Designing a minibinder against Mycoplasma genitalium tRNA (guanine-N(7)-)-methyltransferase

Target sequence: MRLRKVKNALLKINQSPYFYSKDKFAKFTKKQLVLELGCGKGTFLIKEAQKNNNFLFIGIEREPTIVLKAINKINKLDFNLENILLLCTDAKQLDDYFQAESVQKIFINFPDPWPKKRHIQRRLTSPDFLKLFWNLLVKNGLIEFKTDNDKLFEYTLTTLQENSQIFEIIHQITDLNNSEFSFQNSITEYEQRFMELEIPIKKLVIKKII

Starting binder sequence: MTREAREFFEKAQRLIRELDAEDVDDDGPHEERGDLRFEIARVARRRGLPKRYAVELFAESDGLSVDQLRRLLAALQ

Folding the sequences together gives this model.
Amino acid sequence: MRLRKVKNALLKINQSPYFYSKDKFAKFTKKQLVLELGCGKGTFLIKEAQKNNNFLFIGIEREPTIVLKAINKINKLDFNLENILLLCTDAKQLDDYFQAESVQKIFINFPDPWPKKRHIQRRLTSPDFLKLFWNLLVKNGLIEFKTDNDKLFEYTLTTLQENSQIFEIIHQITDLNNSEFSFQNSITEYEQRFMELEIPIKKLVIKKII
Amino acid sequence: MTREAREFFEKAQRLIRELDAEDVDDDGPHEERGDLRFEIARVARRRGLPKRYAVELFAESDGLSVDQLRRLLAALQ
């Protein structure tokens, strides 16, 4: 592993005004909170933060080197973003950072499907993760989930049905970019590659009930 | 589809099945695996596979690790 590269990334991200700290987060008391789990290099996060200044967008990414790439992308923008932060942590630790019933929306875009049976608990739409997200979401808060992976999509539908007392599926879209919702979708370079292969993107909009 | 493209497709599918049986514990980063899977589809298209067959290889390679995907690409070139 590139231990020196990770160490350098940690140093650089901690110097950035876009890297999460409790002091920075505390200054956003009047903004509604939106998370992106696995924000990658931040293309989707940046596009969403531009659309609505009333929200604070926090990108969650495990790898410091990827967080650094997202920060570098923000620094190169021709415009200023004031409503974006990056948090370097594992999604299973989110309740260490955010209060119960404080998150308006969670985006889960193209998460690792973990196709091997022994890894199913690692899926971000597993029952344990869904219960964690339920606890963090405000009442009527949303999860927006996108994937190209049919097996993960079917797994997620089954898991949500098994938890239908706490979540409701508001929209189930089997081909996002040929649907009535396509104009709202913040298309990334990653998504364009699926479109070139004519692989449909599946999406769920999921609401916390009770 | 040409005979050469069919032979490529059948070779790729066989290799994917053999690699998938290797029950690897560490798959590597999801984004890197995705990049490699797109490259496999791109190589397939350059070999003359119709789009639907390249998409099938993309889907079938979902369970392979970064190292397995690199070995697959090397064998297909």
């Amino acid at each position: 592993m590139r231990l020196r590269k990770v160490k350098n990334a940690l140093l650089k991200i901690n110097q950035s005004p876009y890297f999460y700290s409790k002091d920075k987060f505390a200054k956003f008391t009047k903004k509604q909170l939106v998370l992106e789990l696995g924000c990658g290099k931040g293309t989707f996060l940046i596009k969403e933060a531009q659309k609505n200044n009333n929200f604070l967008f926090i990108g969650i990414e495990r790898e410091p080197t990827i967080v650094l790439k997202a920060i570098n992308k923000i620094n190169k923008l021709d415009f200023n973003l004031e409503n974006i932060l990056l948090l370097c942590t594992d999604a299973k630790q989110l309740d260490d950072y955010f209060q119960a019933e404080s998150v308006q929306k969670i985006f889960i875009n193209f998460p690792d499907p973990w196709p091997k049976k022994r890894h199913i608990q690692r899926r971000l739409t597993s029952p344990d993760f869904l219960k964690l997200f339920w606890n963090l979401l405000v009442k009527n808060g949303l999860i927006e989930f996108k994937t190209d992976n049919d097996k993960l999509f079917e797994y997620t539908l089954t898991t949500l049905q098994e938890n239908s007392q706490i979540f409701e599926i508001i929209h189930q879209i089997t081909d996002l970019n040929n649907s009535e919702f396509s104009f709202q979708n913040s298309i990334t370079e990653y998504e364009q590659r699926f479109m070139e292969l004519e692989i449909p993107i599946k999406k769920l909009v999921i609401k916390k009930i009770i | 589809m040409t005979r050469e493209a069919r032979e490529f497709f059948e070779k790729a599918q066989r290799l994917i099945r053999e690699l998938d049986a290797e029950d690897v514990d560490d798959d590597g980063p999801h984004e890197e695996r995705g990049d490699l899977r797109f490259e496999i589809a791109r190589v397939a298209r350059r070999r003359g596979l119709p789009k639907r067959y390249a998409v099938e290889l993309f889907a079938e390679s979902d369970g392979l690790s970064v190292d397995q995907l690199r070995r697959l690409l090397a064998a297909l070139q």

The site on this methyltransferase has two main parts. One is a loop running from Phe110 to Lys116, rich in proline and carrying the acidic Asp112, followed by Arg118 and His119 in a helix. The other is a largely hydrophobic patch formed by the helical Tyr190, Arg193, Phe194 and Leu197, with Glu198 and Ile199 in the next loop. The 77-residue binder meets them with its second and third helices and an acidic loop.

All structures and binding outcomes here come from computation, and none has been measured in an experiment. Each round makes one mutation in the reference, meaning the best design so far, and a mutation is carried forward only when the variant becomes the new reference.

1. Problem: Asp62, in the binder's third helix, hydrogen-bonds to target Asn149. What does methionine in its place do? Solution: It is predicted to impair binding severely, and the binder can no longer be placed reliably on the target. Methionine lacks aspartate's carboxylate, so the loss of a polar anchor is a plausible cause.

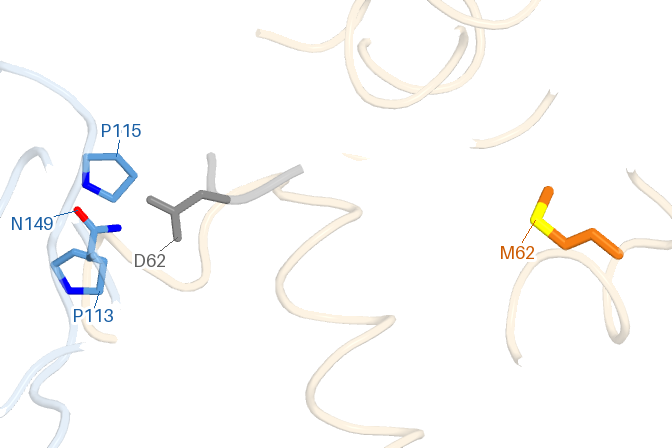
Methionine (orange) in place of binder Asp62 (gray), with target Pro113, Pro115 and Asn149 in blue. In every panel, a dashed line is a polar contact in that particular model; the text follows the consensus of the predictions, so the two can differ.

2. Problem: In the binder's loop, Asp25 forms a salt bridge with target Arg118. How does threonine fare there? Solution: The variant scores below the reference. Thr25 finds no lasting partner, and binder His30 loses its packing against target Pro111. The branched threonine may suit this loop poorly, though the result does not establish that a negative charge is required.

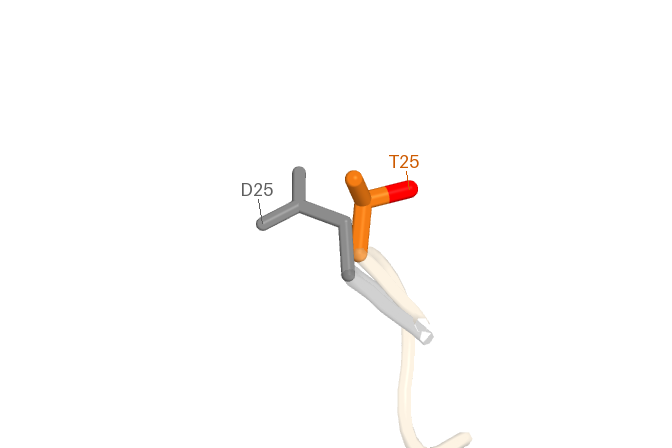
Threonine in place of binder Asp25.

3. Problem: His30, in the binder's second helix, hydrogen-bonds to the backbone of target Phe110 and rests against Pro111 and Asp112. What follows from tyrosine in its place? Solution: The mutation is predicted to improve binding, and this variant becomes the reference. Tyr30 gives up the hydrogen bond but keeps both packing contacts and adds target Pro113. Aromatic rings pair well with prolines, so the larger ring probably covers this loop better.

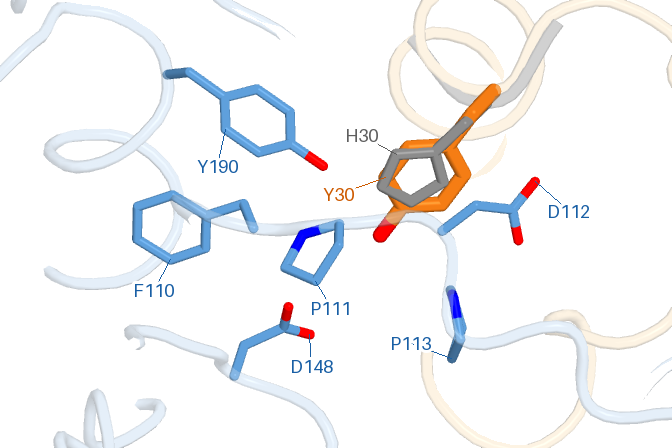
Tyrosine in place of binder His30, with target Phe110, Pro111, Asp112 and Pro113.

4. Problem: Val55, in the binder's third helix, sits against target Leu197 and Ile199. What happens with glutamate instead? Solution: The change is computed to be strongly unfavorable. Glu55 touches only Ile199, and the salt bridge from binder Asp23 to target Arg118 disappears. A longer, charged side chain is probably hard to accommodate against this hydrophobic surface.

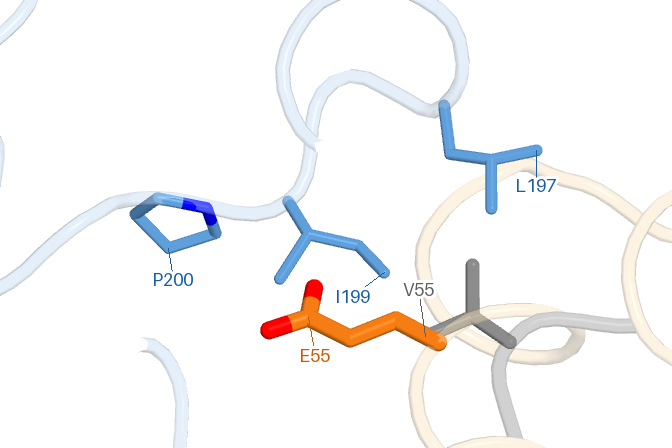
Glutamate in place of binder Val55, with target Leu197, Ile199 and Pro200.

5. Problem: Ala41, in the binder's second helix, only grazes target Leu197. How does leucine compare? Solution: It scores below the reference. Leu41 does settle against Leu197, but binder Lys51 loses its packing with target Glu198, as does binder Phe58 with target Ile199. The added bulk may hold the third helix away from the target.

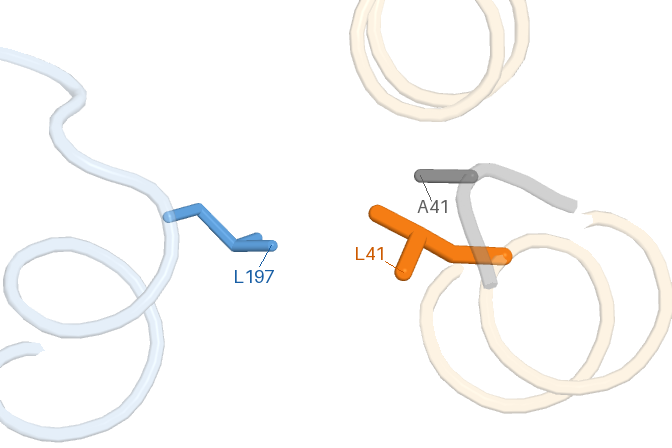
Leucine in place of binder Ala41, with target Leu197.

6. Problem: Binder Phe38, also in the second helix, nestles among target Tyr190, Arg193, Phe194 and Leu197. What is the effect of aspartate in its place? Solution: Predicted binding is greatly impaired, and no dependable arrangement of the complex emerges. A short, charged side chain presumably cannot replace a broad ring on this patch, even with an arginine nearby.

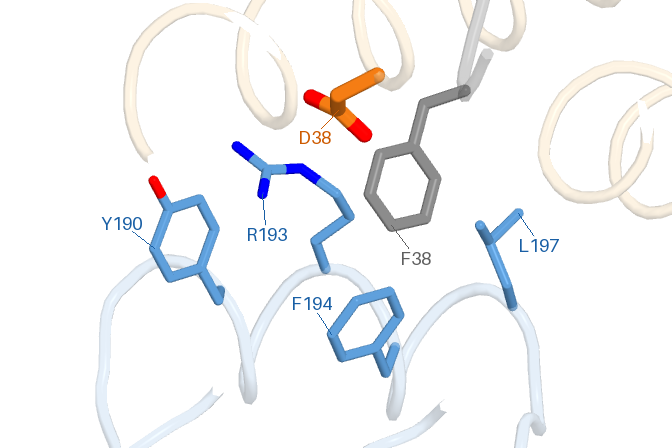
Aspartate in place of binder Phe38, with target Tyr190, Arg193, Phe194 and Leu197.

7. Problem: Binder Tyr30 lies along target Pro111, Asp112 and Pro113. What if glutamate takes its place? Solution: The variant scores far below the reference. Glu30 leaves both prolines and brings its negative charge next to Asp112. Binder Asp20 gains a salt bridge to target Lys116, but binder Arg33 loses its bridge to Asp112, and binder Val24 its backbone hydrogen bond to target Arg118. Repulsion and lost ring packing probably both contribute.

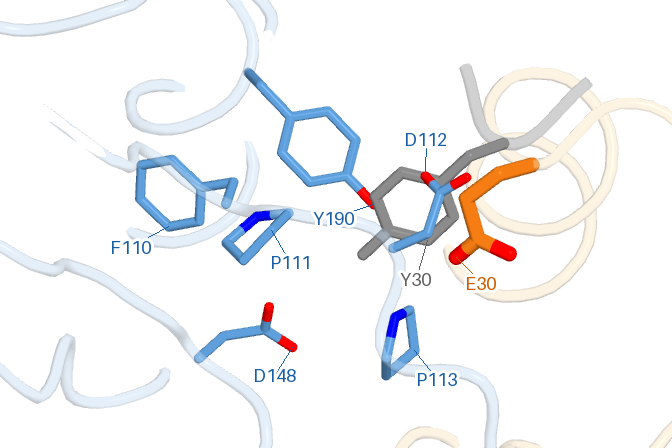
Glutamate in place of binder Tyr30, with target Phe110, Pro111, Asp112 and Pro113.

8. Problem: Binder Asp25 pairs with target Arg118. What comes of reversing its charge with arginine? Solution: Predicted binding is about unchanged, and the reference stays. Arg25 just brushes target Arg122. Binder Asp20, Pro29 and Tyr30 gain contacts with target Lys116, Ile66 and Phe110, respectively, while binder Val24 loses its hydrogen bond to Arg118 and binder Glu31 a salt bridge to target Lys41. These shifts may cancel, suggesting that the Asp25 bridge is replaceable.

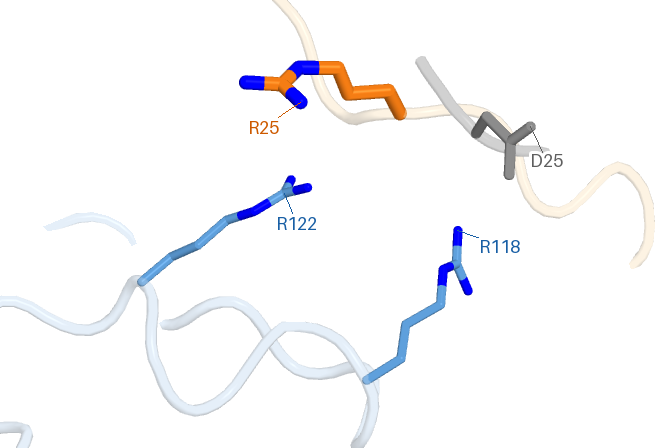
Arginine in place of binder Asp25, with target Arg118 and Arg122.

9. Problem: Asp23, in the binder's loop, also forms a salt bridge with target Arg118. How does proline do here? Solution: It is computed to be unfavorable. Pro23 makes no persistent contact with the target. The missing charge pair is a likely cause, and proline's constrained backbone may add to the cost.

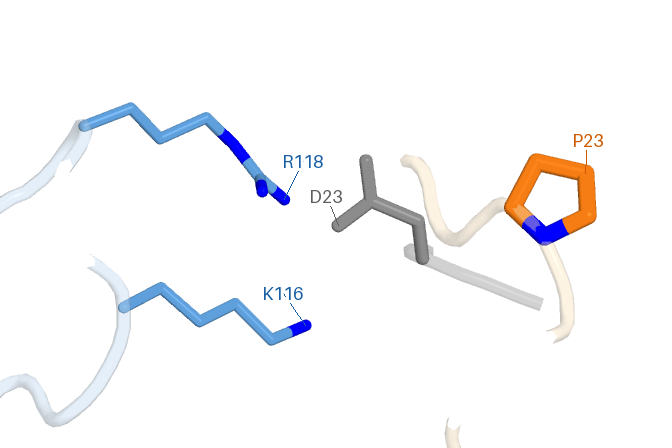
Proline in place of binder Asp23, with target Lys116 and Arg118.

10. Problem: Binder Asp62 hydrogen-bonds to target Asn149 and, in the current reference, also touches Pro115. What does arginine in its place bring? Solution: The variant scores far below the reference, and its position on the target is uncertain. Arginine and methionine are both longer than aspartate, which suggests that this spot suits a short hydrogen-bond acceptor.

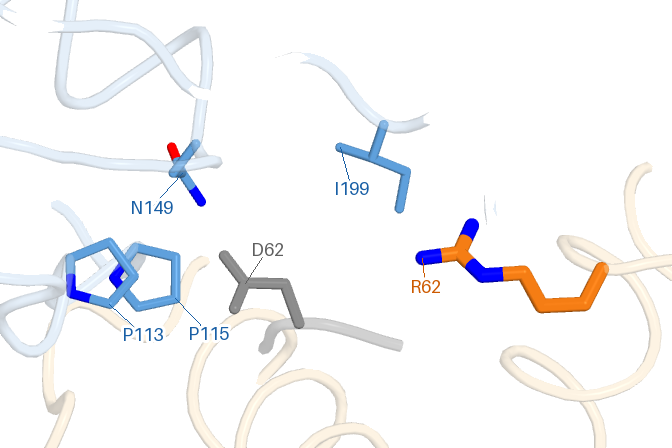
Arginine in place of binder Asp62, with target Pro113, Pro115, Asn149 and Ile199.

11. Problem: Val24, in the binder's loop, makes backbone hydrogen bonds to target Lys116 and Arg118. What happens with tryptophan there? Solution: The mutation is predicted to impair binding. Trp24 keeps the bond to Arg118 but trades the other for packing against Lys116. A bulky side chain may shift the loop enough to disturb its backbone contacts.

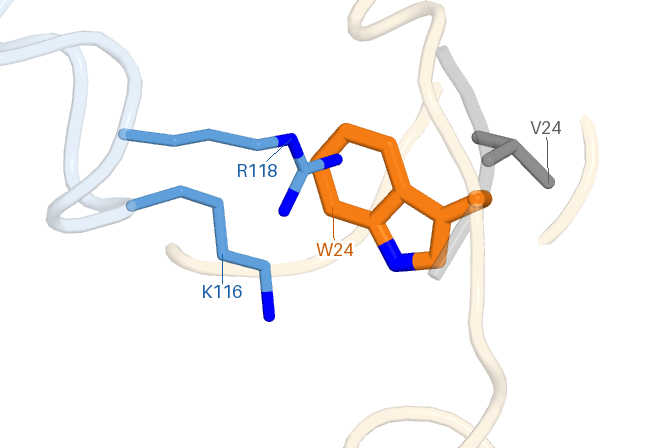
Tryptophan in place of binder Val24, with target Lys116 and Arg118.

12. Problem: Arg33, in the binder's second helix, forms a salt bridge with target Asp112. How does tyrosine serve in its place? Solution: The exchange is computed to be highly unfavorable, leaving no trustworthy model of the complex. Neutral tyrosine cannot supply the positive charge, so this salt bridge may be important for seating the helix.

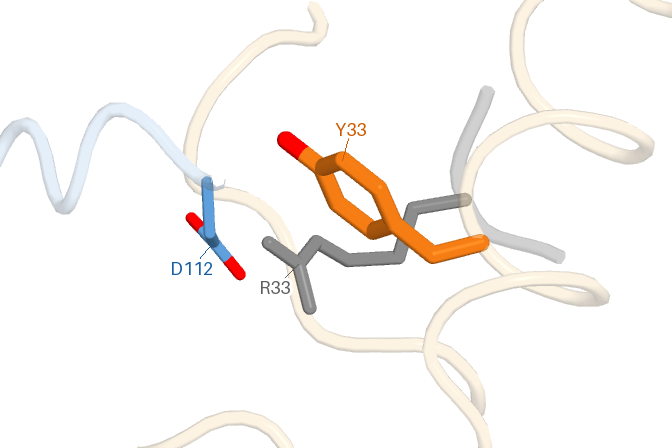
Tyrosine in place of binder Arg33, with target Asp112.

13. Problem: Binder Val55 contacts target Leu197 and Ile199. What does methionine, longer but still hydrophobic, do here? Solution: It scores far below the reference. Met55 retains only Ile199, although binder Tyr30 gains a contact with target Tyr190. Taken with the glutamate result, this points to limited room, whatever the charge.

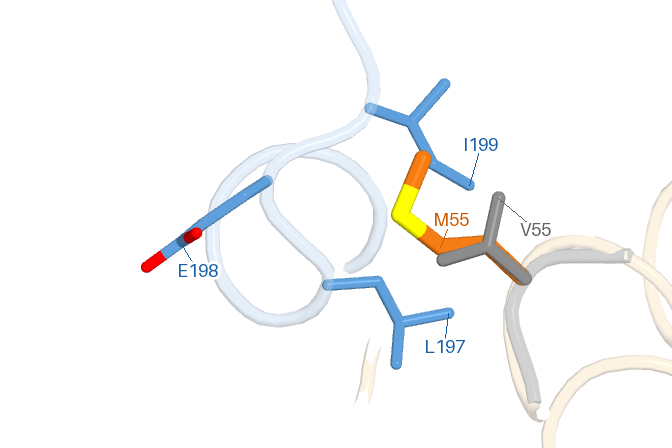
Methionine in place of binder Val55, with target Leu197, Glu198 and Ile199.

14. Problem: What about alanine in place of binder Val55, facing the same target Leu197 and Ile199? Solution: The mutation is computed to be favorable and joins Tyr30 in the new reference. Ala55 touches only Ile199, and binder Glu31 loses its salt bridge to target Lys41, so the contacts do not explain the gain. Alanine may fit a tight space more easily, and it generally favors a helix more than valine does.

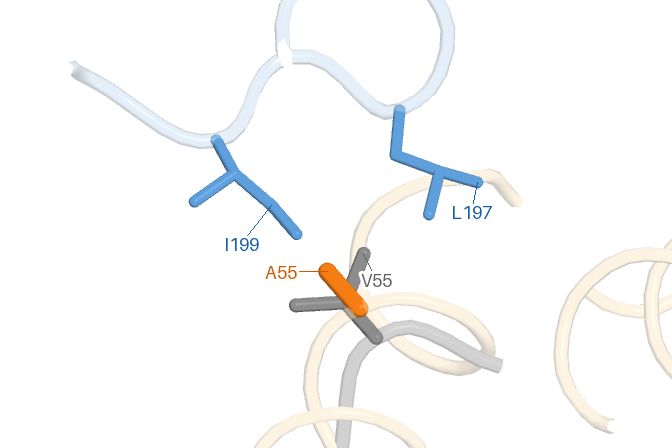
Alanine in place of binder Val55, with target Leu197 and Ile199.

15. Problem: Arg42, in the binder's second helix, has no consistent partner on the target. What does glutamate change? Solution: The variant scores about level with the reference and is not carried forward. Glu42 forms a salt bridge with target Arg193, and binder Glu31 regains its bridge to target Lys41. Such pairs may add little because charged groups give up contact with water to form them.

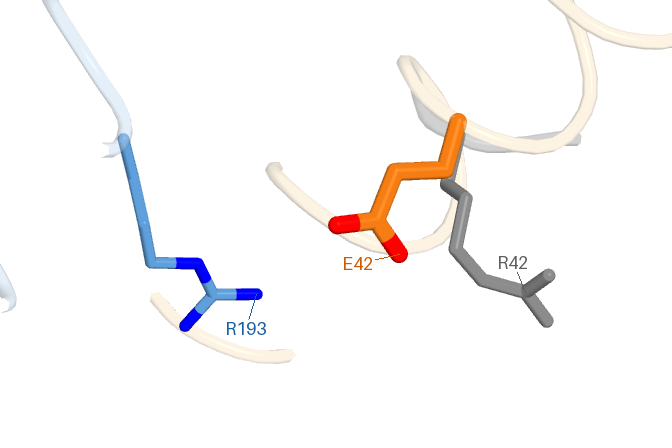
Glutamate in place of binder Arg42, with target Arg193.

16. Problem: Binder Phe38 spans target Tyr190, Arg193, Phe194 and Leu197. How does leucine fare in its place? Solution: It is predicted to impair binding sharply. Leu38 reaches Tyr190 and Arg193 but loses Phe194 and Leu197. Hydrophobic character alone seems insufficient, and the size and flat shape of the ring probably matter.

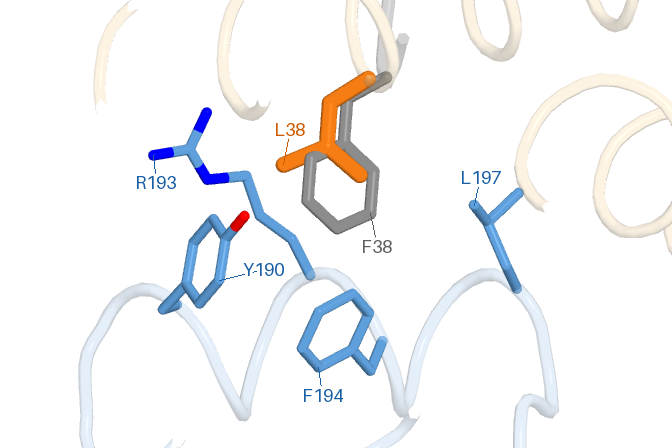
Leucine in place of binder Phe38, with target Tyr190, Arg193, Phe194 and Leu197.

17. Problem: Asp27, in the binder's loop, forms a salt bridge with target Lys116. What results from leucine there? Solution: This variant scores above the reference and replaces it. Leu27 lies against target Pro115 and Lys116, while binder Asp20 and Asp23 take up salt bridges to that lysine. A backbone hydrogen bond to target Arg118 passes from binder Val24 to Asp23. The loop appears to gain nonpolar packing while nearby acids keep the lysine paired.

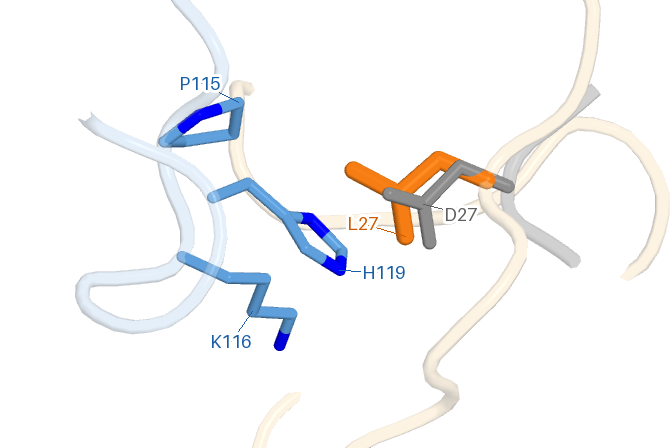
Leucine in place of binder Asp27, with target Pro115, Lys116 and His119.

18. Problem: Binder Leu27 rests on target Pro115 and Lys116. How does phenylalanine compare? Solution: The swap is computed to be unfavorable. Phe27 keeps only Lys116. Binder Asp23 loses its bridge to that lysine, the backbone hydrogen bond to target Arg118 returns to binder Val24, and binder Asp25 loses a hydrogen bond to target His119. The rigid ring probably disrupts the loop arrangement that leucine allows.

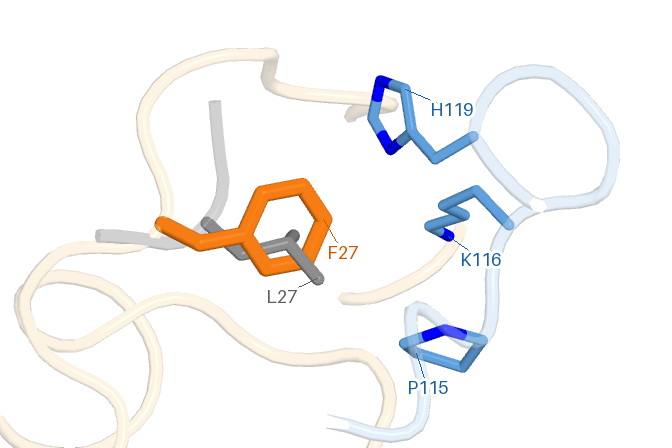
Phenylalanine in place of binder Leu27, with target Pro115, Lys116 and His119.

The best design of the series carries leucine in place of Asp27, tyrosine in place of His30 and alanine in place of Val55. It scores far above the starting design, and its interface is predicted with confidence.

Final binder sequence: MTREAREFFEKAQRLIRELDAEDVDDLGPYEERGDLRFEIARVARRRGLPKRYAAELFAESDGLSVDQLRRLLAALQ

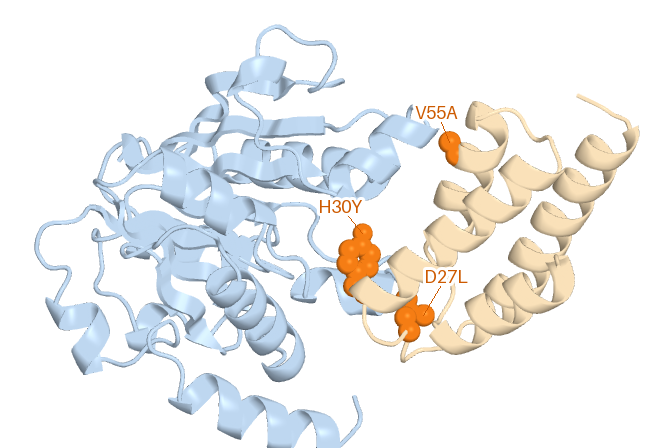
The final complex, with the target in pale blue, the binder in pale orange and binder Leu27, Tyr30 and Ala55 as orange spheres.

For the target's hydrophobic patch, the predictions favor an aromatic ring at binder position 38, spanning target Tyr190, Arg193, Phe194 and Leu197, with small side chains at binder positions 41 and 55. Along the proline-rich loop they favor tyrosine at binder position 30 and leucine at 27. Two polar contacts also appear central: binder Arg33 with target Asp112, and binder Asp62 with target Asn149.

Near target Lys116 and Arg118, the predictions favor keeping binder Asp23 and Val24, while position 25 accepts aspartate or arginine better than threonine. Binder Glu31, Asp35, Lys51 and Phe58 contact target Lys41, Arg193, Glu198 and Phe194, respectively, in the final model, but their importance is untested.

The predictions weigh against extra bulk at binder positions 24, 41 and 55, phenylalanine at 27, proline at 23 and an acid at 30 beside target Asp112. They also strongly disfavor giving up the ring at binder position 38, the positive charge at 33 or the short hydrogen-bond acceptor at 62.